Substitutions in a minibinder against a cyanobacterial DUF1818 domain-containing protein

The target, a DUF1818 domain-containing protein from Cyanobacteriota: MTKQIHQGQGWRLGWDQSEQEFQGLLGTDNWAVELTAAEMQDFSTLLQQLASQMTEMQAHLMPEEALACEAETERVWLEVSGNPQAYSLRLMLISGRRVEGEWSVAATQALLTAIQLLPMTAHQV

The starting binder, 89 residues long: MSEAEMFKEFKEAAEMAASKTFKELEKQGGKLLKSEYSVKKASEDTYSFFAKYTFVFKDGRKVSIIIALEAPEKDLEEEFRRMREFGKR

Here is the predicted structure of the unmutated complex.
């Protein structure tokens, strides 16, 4: 219904379910890209998977070493890199518009919190 | 230690260090699709190691775990030992 915009230093995140094609917005202070609902859902799913993976690796891997995790679907590729307590995020849109983006450590942490607040529904057809 | 020996030691250490992570990804329904490794000389006495393990899930998504190590040759036995010991925890 109402457009939601979340933003902070180095990041922007938007959701508007009323849009016909591009319900999502994702970016930084200087750029943003519109995402389809499928792309935004993939972004949310993959980012949460990667955050969970970094936490799990902290429990089972050497925390002082540089680590990275990647995750992808047919539409979205994400990478987090750094250490489990402080990692940055990279994005590539795989299908269609071939967009790339990066977020700092602080922006990645804020994005992870903000993406979980969006009212995206799994039952939307 | 030769690069071939370095590669073998790193591969074993990385697999051990990541073993619990592999089990967790398999528990989530992931299947190991491929393992990739590299060793290269980064500078006069320093080597760079890379391991990437890619899992595929039933919904088609892929998740990869990347372990990288860069260290002087003199420190490699200690680094590989730390990786193996961490994996046994």
């Amino acid at each position: 219904m109402t457009k939601q915009i979340h933003q902070g230093q180095g990041w922007r995140l938007g959701w508007d379910q009323s849009e016909q094609e591009f319900q999502g917005l994702l970016g930084t202070d200087n750029w943003a890209v519109e995402l389809t609902a499928a792309e935004m859902q993939d972004f949310s799913t993959l980012l949460q998977q990667l955050a969970s993976q970094m936490t799990e690796m902290q429990a089972h891997l050497m925390p002082e070493e540089a680590l990275a995790c990647e995750a992808e679907t047919e539409r979205v590729w994400l990478e987090v890199s750094g250490n489990p307590q402080a990692y940055s995020l990279r994005l590539m849109l795989i299908s269609g518009r071939r967009v790339e983006g990066e977020w700092s450590v602080a922006a990645t942490q804020a994005l992870l919190t903000a993406i979980q607040l969006l009212p995206m529904t799994a039952h939307q057809v | 230690m030769s690069e071939a020996e370095m590669f073998k030691e790193f591969k074993e250490a990385a697999e051990m260090a990541a073993s619990k992570t592999f089990k967790e990804l398999e528990k989530q329904g992931g299947k190991l699709l491929k393992s990739e490794y590299s060793v290269k000389k980064a500078s006069e006495d320093t080597y760079s190691f890379f391991a990437k393990y890619t899992f595929v899930f039933k919904d088609g998504r892929k998740v990869s775990i990347i372990i990288a190590l860069e260290a002087p040759e003199k420190d490699l036995e200690e680094e590989f030992r730390r990786m193996r010991e961490f994996g046994k925890r």

The target's site comprises a helix (Leu46 to Met57), a loop (Ala59 to Glu64) and a glutamate-rich strand (Glu65 to Glu72). The starting binder pairs its third strand with that strand, lays its first helix against the target's helix, and meets the loop with its second helix. All structures and binding effects described here are computed, and none is measured. Each trial modifies the incumbent, the best design so far, and its substitutions are carried forward only if predicted affinity is higher.

1. What does Phe86Ile do in the binder's second helix? Predicted affinity is higher, and the variant becomes the incumbent. Isoleucine rests against target His60, Leu61 and Met62, just as phenylalanine does. The smaller, branched side chain may fit this loop more comfortably, though the unchanged contacts do not explain the gain.

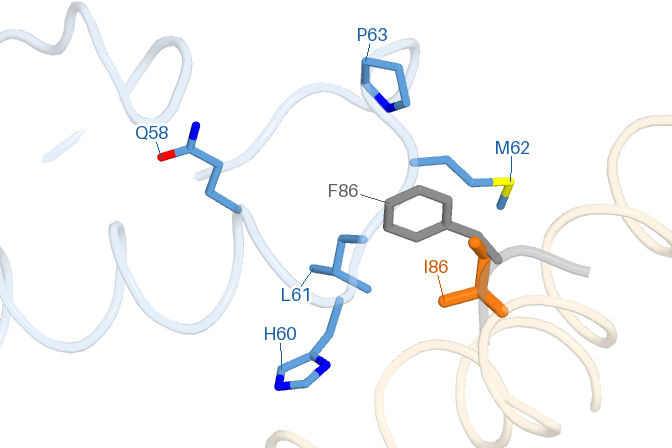
Phe86Ile, with the old side chain in gray, the new one in orange, and target residues including His60, Leu61 and Met62 in blue. Throughout, dashed lines are the polar contacts of just the one model drawn; some don't hold up in repeat predictions, and the text doesn't count them.

2. How does Val63Glu/Ile66Glu/Ile86Phe fare, altering the third strand and restoring the phenylalanine? Computed binding goes down sharply. The binder adopts another pose, losing the contacts of Val63 with target Gln49, of Ile66 with target Ala68 and Glu70, and of Ile86 with the loop. Repulsion between the new glutamates and the target's acidic strand is a plausible cause, but neither substitution is isolated.

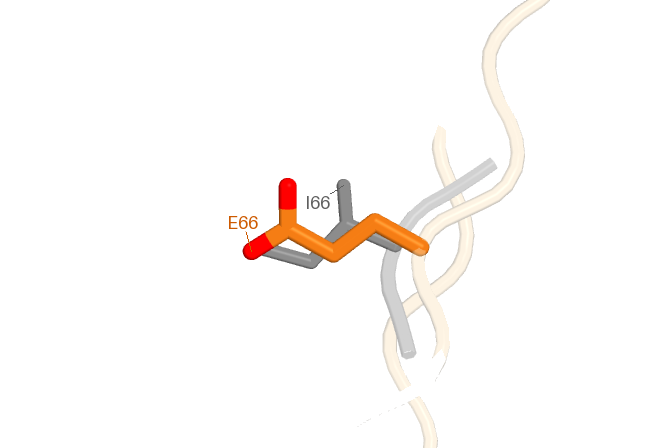
Ile66Glu, with the old binder laid onto the new pose and no target residue near enough to draw.

3. What follows from Lys20Ile/Arg82Glu/Ile86Met, spread over both helices? The variant is predicted to bind more weakly. Binder position 20 leaves target His60 and only grazes Glu56, position 82 trades a salt bridge with target Glu64 for contact with Met62, and Met86 keeps only target Leu61. Reversing a positive charge beside an acidic patch probably hurts, although any of the three may contribute.

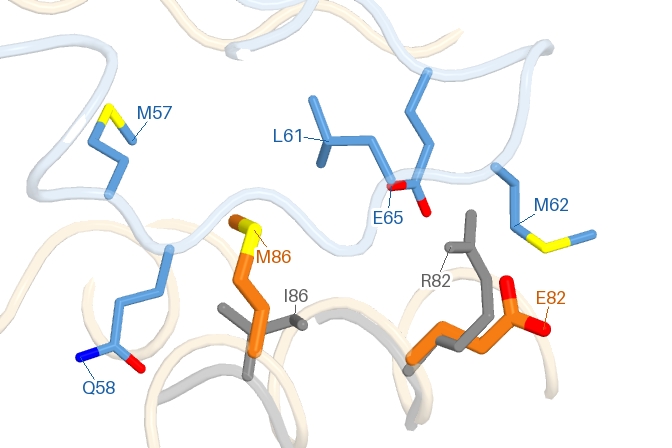
Ile86Met and Arg82Glu near target Leu61, Met62 and Glu65, with the old binder laid onto the new pose.

4. What happens when Ala17Phe adds a ring to the first helix? Computed binding goes up, and Phe17 is kept. Alanine lightly touches target His60 and Leu61, whereas the ring brushes Met57, Leu61 and Leu67, a hydrophobic patch. Binder Leu69 and Ala71 now meet target Glu64, and binder Glu70 pairs with its backbone, while some contacts with target Gln53, His60 and Met62 lapse. The benefit may come partly from this longer strand pairing.

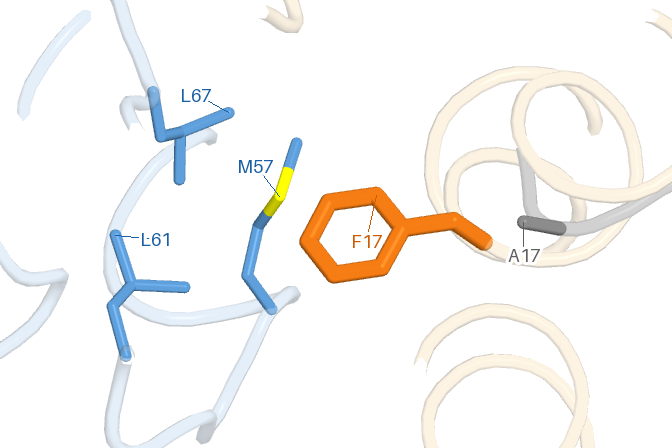
Ala17Phe beside target Met57, Leu61 and Leu67.

5. How does the second helix respond to Arg82Gln? Predicted affinity is lower. In the incumbent, Arg82 hydrogen-bonds to the backbone of target His60, lies against Met62 and forms a salt bridge with Glu65. The shorter, neutral glutamine retains only the Met62 contact, suggesting that arginine's polar interactions matter.

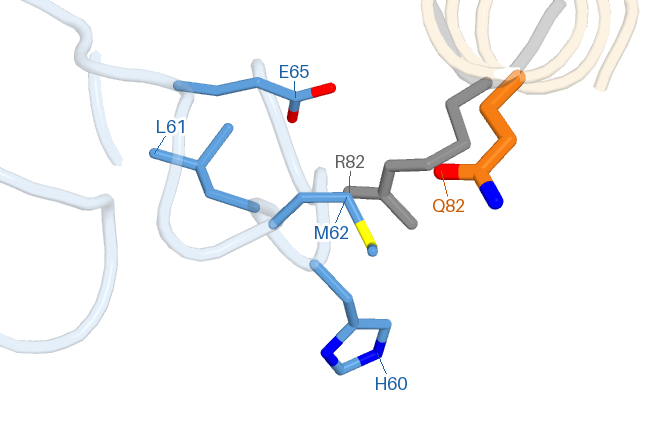
Arg82Gln with target His60, Leu61, Met62 and Glu65.

6. What is the effect of Glu79Met, also in the second helix? It is predicted to diminish binding greatly. Binder Glu79 sits near the like charges of target Glu64 and Glu65, so removing its charge might seem helpful. Yet methionine only skims Glu65, and binder Leu69 and Ala71 lose target Glu64, with Leu69 moving to Glu65. A nonpolar side chain may suit these charged surroundings poorly.

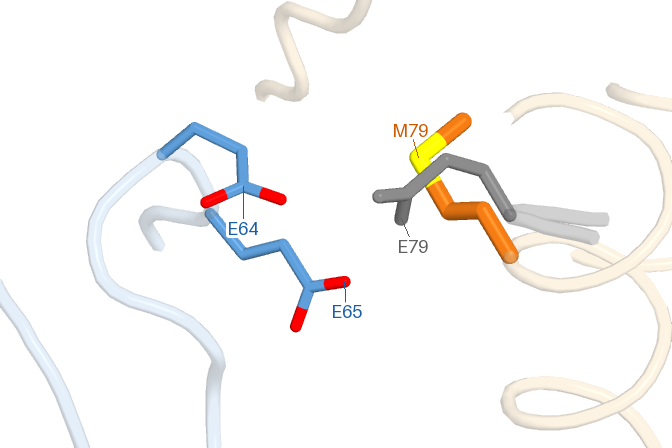
Glu79Met near target Glu64 and Glu65.

7. What comes of Thr21Ala/Glu24Gln/Val63Ala, in the first helix and third strand? The variant is predicted to bind more tightly and becomes the incumbent. Binder Gln24 stays against target Glu56 without the former charge repulsion. The alanines give up packing against target Met57 and Gln49, respectively, for glancing contacts, and the backbone of binder Ser64 gains a hydrogen bond to target Gln53. Charge relief and a closer fit could both help, but their shares cannot be separated.

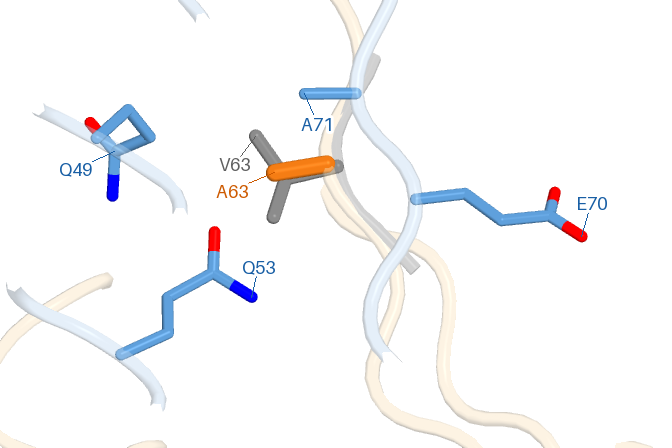
Val63Ala among target Gln49, Gln53, Glu70 and Ala71.

8. Where does Lys52Asn/Ala63His/Leu69Lys, in the second and third strands, lead? Predicted affinity is far lower. The salt bridge from binder Lys52 to target Glu70 disappears, as does Leu69's contact with target Glu64. In a changed pose, binder His63 meets target His6, Trp11 and Ala114, and binder Lys69 reaches target Met1 and Thr2. These contacts outside the site apparently cannot replace the original ones.

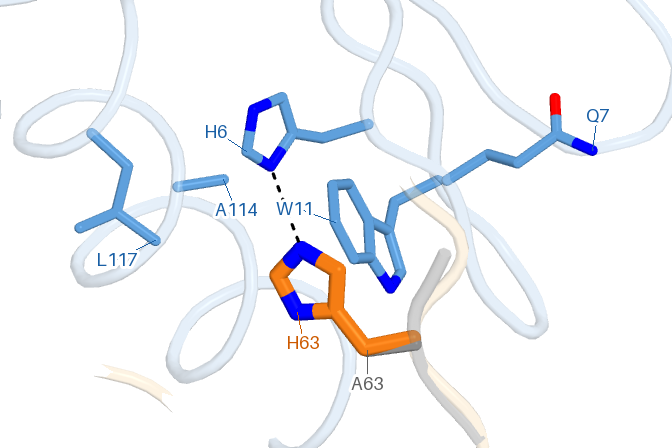
Ala63His near target His6, Trp11 and Ala114, with the old binder laid onto the new pose.

9. What if Gln24Leu/Arg61Leu/Arg82Phe makes both helices and the third strand more hydrophobic? Computed binding goes down steeply. The binder shifts, with Leu24 meeting target Met57 and His60 instead of Glu56, and Leu61 settling against target Gln49 and Leu50 where arginine makes only light contact. Phe82 keeps none of Arg82's interactions. That loss may outweigh the added nonpolar contact, though the substitutions act together.

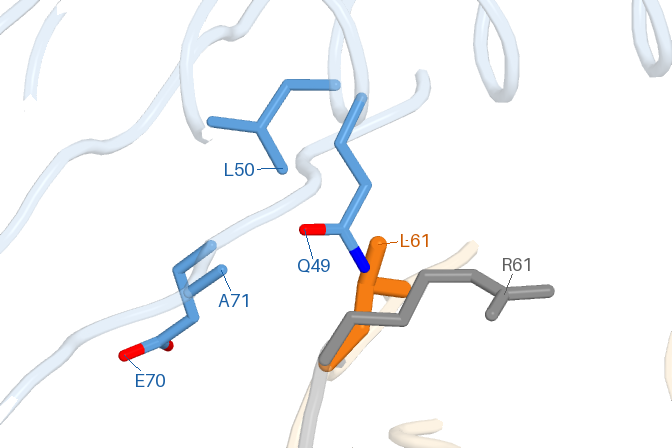
Arg61Leu near target Gln49, Leu50, Glu70 and Ala71, with the old binder laid onto the new pose.

10. How does Ala68Trp fare in the third strand? It is predicted to diminish binding. The backbone hydrogen bond to target Ala66 survives, and the indole adds side-chain contact with that residue. The contacts do not explain the loss, although a lone alanine offers little surface for burying such a large ring.

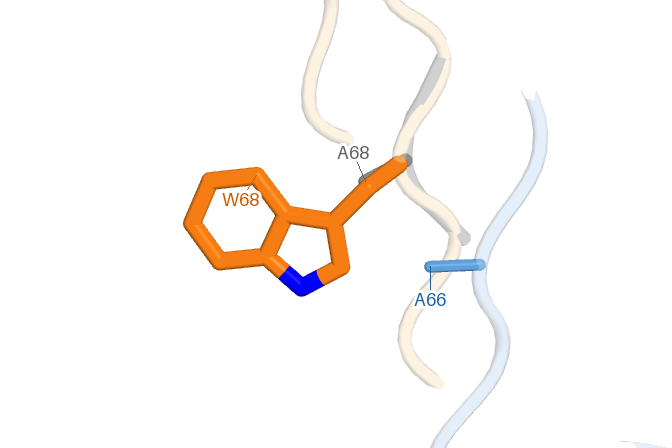
Ala68Trp beside target Ala66.

11. What does Arg82Lys do, exchanging one positive side chain for another? The variant is predicted to bind far more weakly. Lysine just grazes target Met62 and loses both the His60 hydrogen bond and the Glu65 salt bridge, while binder Gln24 gains contact with target Ser52. Charge alone seems insufficient, since arginine's longer reach and flat guanidinium group can serve several partners at once.

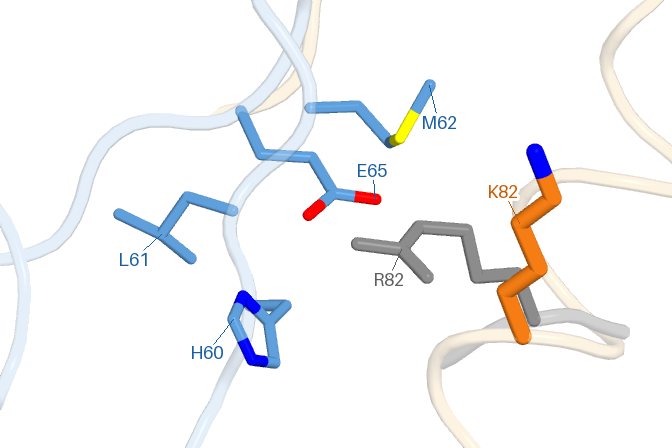
Arg82Lys with target His60, Leu61, Met62 and Glu65.

12. What about Lys62Arg in the third strand? Predicted affinity is about the same, so Lys62 stays. Either residue pairs with target Glu72 through the backbone, which probably explains why exchanging these similar side chains matters little.

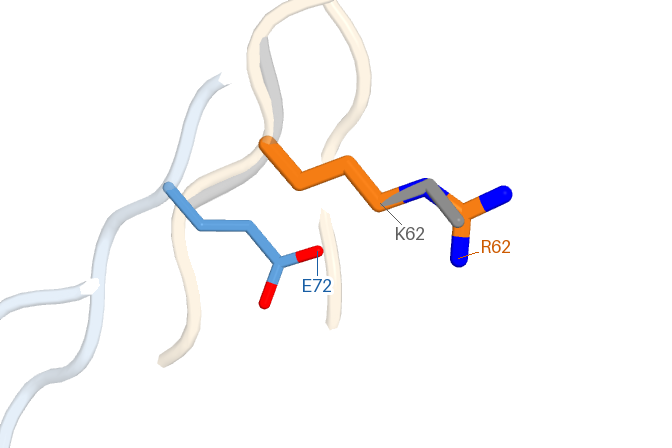
Lys62Arg beside target Glu72.

13. What results from Ala4Glu/Leu69Ile/Arg82Lys? Computed binding goes down. Position 4, in the binder's first helix, has no lasting target contact either way. Ile69 only brushes target Glu64 and Glu65 where leucine rests against Glu64, and Lys82 again loses arginine's polar interactions. The drop is smaller than with Arg82Lys alone, but the contacts do not show why.

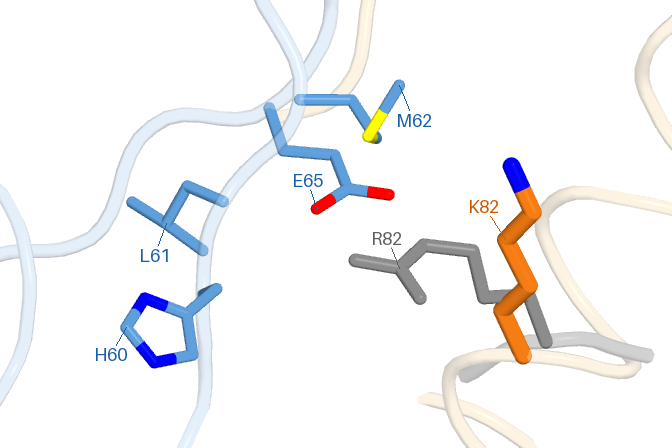
Arg82Lys in this variant, near target His60, Leu61, Met62 and Glu65.

14. How does Glu79Gln in the second helix compare with the incumbent? Computed binding is essentially unchanged, and Glu79 remains. Glutamine removes the like charge near target Glu64 and Glu65 while touching them only faintly. Taken with the methionine result, this suggests that the repulsion costs little and that polarity matters more here.

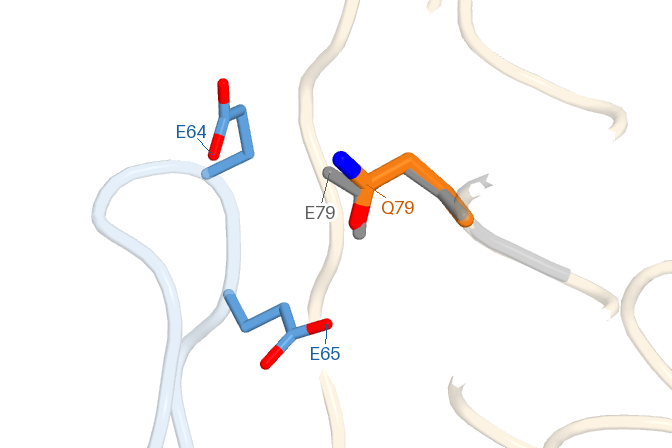
Glu79Gln near target Glu64 and Glu65.

15. What happens with Ser64Ala/Ala68Tyr/Arg82Lys, in the third strand and second helix? Predicted affinity is much lower. Binder Ala64 still pairs with target Glu70 but loses the bond to Gln53, binder Tyr68 adds packing against target Ala66, and Lys82 merely skims target Met62. Binder Gln28 also releases target Gln49, and binder Leu69 and Ala71 leave target Glu64. Arg82Lys causes a large drop alone, so the cost of the other substitutions is uncertain.

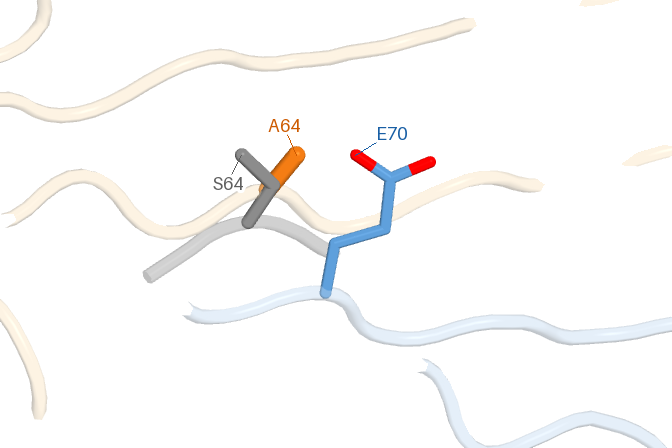
Ser64Ala beside target Glu70.

16. What does Ala71Lys bring to the third strand? It is predicted to diminish binding severely. Lysine forms a salt bridge with target Glu64, where alanine simply makes close contact, but binder Leu69 slips from target Glu64 to Glu65. The same slip accompanies Glu79Met, hinting that the fit here is worth more than an added charge pair, which must also pay for shedding water.

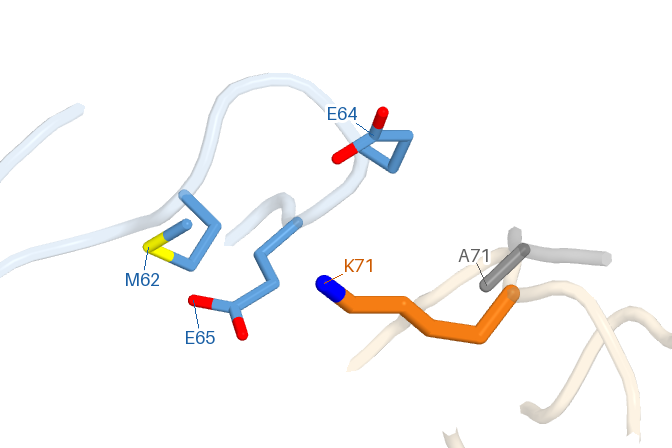
Ala71Lys with target Met62, Glu64 and Glu65.

17. How does Ile66Trp behave in the middle of the paired strand? The variant is predicted to bind more weakly. Tryptophan keeps isoleucine's contacts with target Ala68 and Glu70, reaches target Ala66, and hydrogen-bonds to the target's Glu70 and Glu79. However, the binder's hydrogen bonds to target Gln49 and Gln53 vanish, along with binder Ala71's contact with target Glu64. The bulky ring may gain locally at the expense of the wider fit.

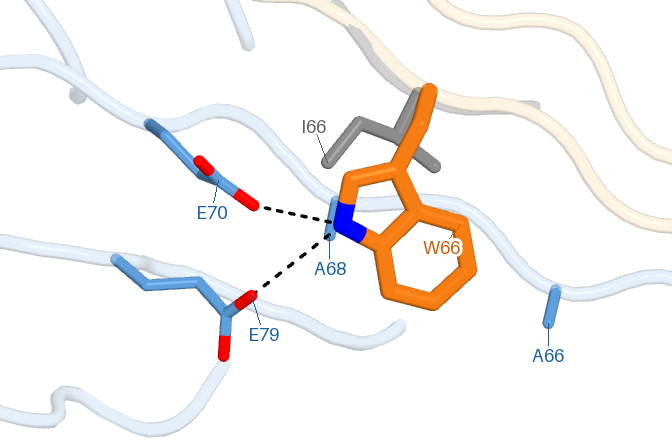
Ile66Trp among target Ala66, Ala68, Glu70 and Glu79.

18. What follows from Leu25Arg/Lys62Glu/Glu79Asp, across both helices and the third strand? Computed binding goes far down. In the incumbent, Leu25 lies against target Gln53, Lys62 pairs with target Glu72, and Glu79 neighbours target Glu64 and Glu65. The variant cannot be placed reliably, so its contacts offer no explanation. Lost helix packing and added charge repulsion are only possibilities.

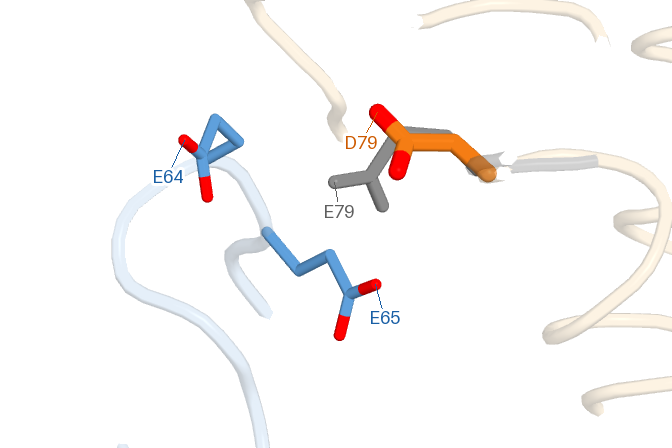
Glu79Asp near target Glu64 and Glu65, with the variant laid onto the earlier design's pose.

The best design overall carries Ala17Phe/Thr21Ala/Glu24Gln/Val63Ala/Phe86Ile, from trials 1, 4 and 7. Its predicted affinity is far higher than that of the starting binder, and its interface is modelled with confidence.

Its sequence: MSEAEMFKEFKEAAEMFASKAFKQLEKQGGKLLKSEYSVKKASEDTYSFFAKYTFVFKDGRKASIIIALEAPEKDLEEEFRRMREIGKR

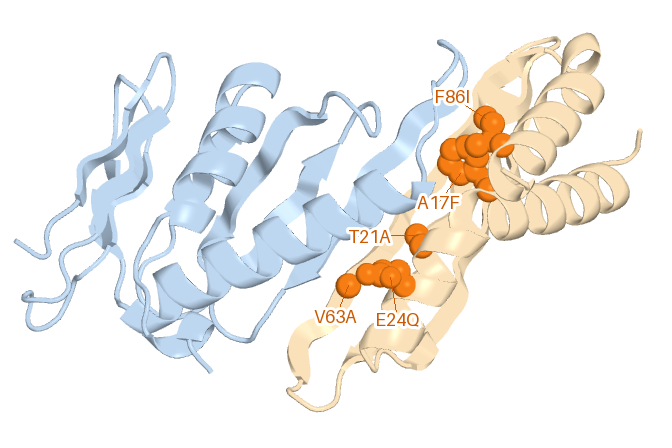
The whole final complex, with the target in pale blue, the binder in pale orange, and side chains that differ from the start as orange spheres.

Against this target, the predictions favor an extended strand pairing, in which binder positions 62, 64, 66, 68 and 70 bond through their backbones to target Glu72, Glu70, Ala68, Ala66 and Glu64, respectively. Small or aliphatic side chains suit much of this binder strand, as at Ala63, Ile65, Ile66, Ala68, Leu69 and Ala71, while binder Lys52 supplies a salt bridge to target Glu70.

At the target's loop, they favor arginine specifically at binder position 82, engaging target His60, Met62 and Glu65. Hydrophobic residues complete this region: in the final model, binder Phe17 nestles against target Ala59, Leu61 and Leu67, and binder Ile86 against target Ala59. Along the target's helix, the favored binder has a small residue at 21, neutral Gln24 beside target Glu56, Leu25 against target Gln53, and Gln28 bonded to target Gln49.

The predictions argue against replacing binder Arg82, even with lysine, and against large aromatics at 66 or 68, lysine at 71, and methionine at 79, where glutamate or glutamine serves. Extra acidic residues on the paired strand also look unfavorable, though that evidence comes only from combined substitutions.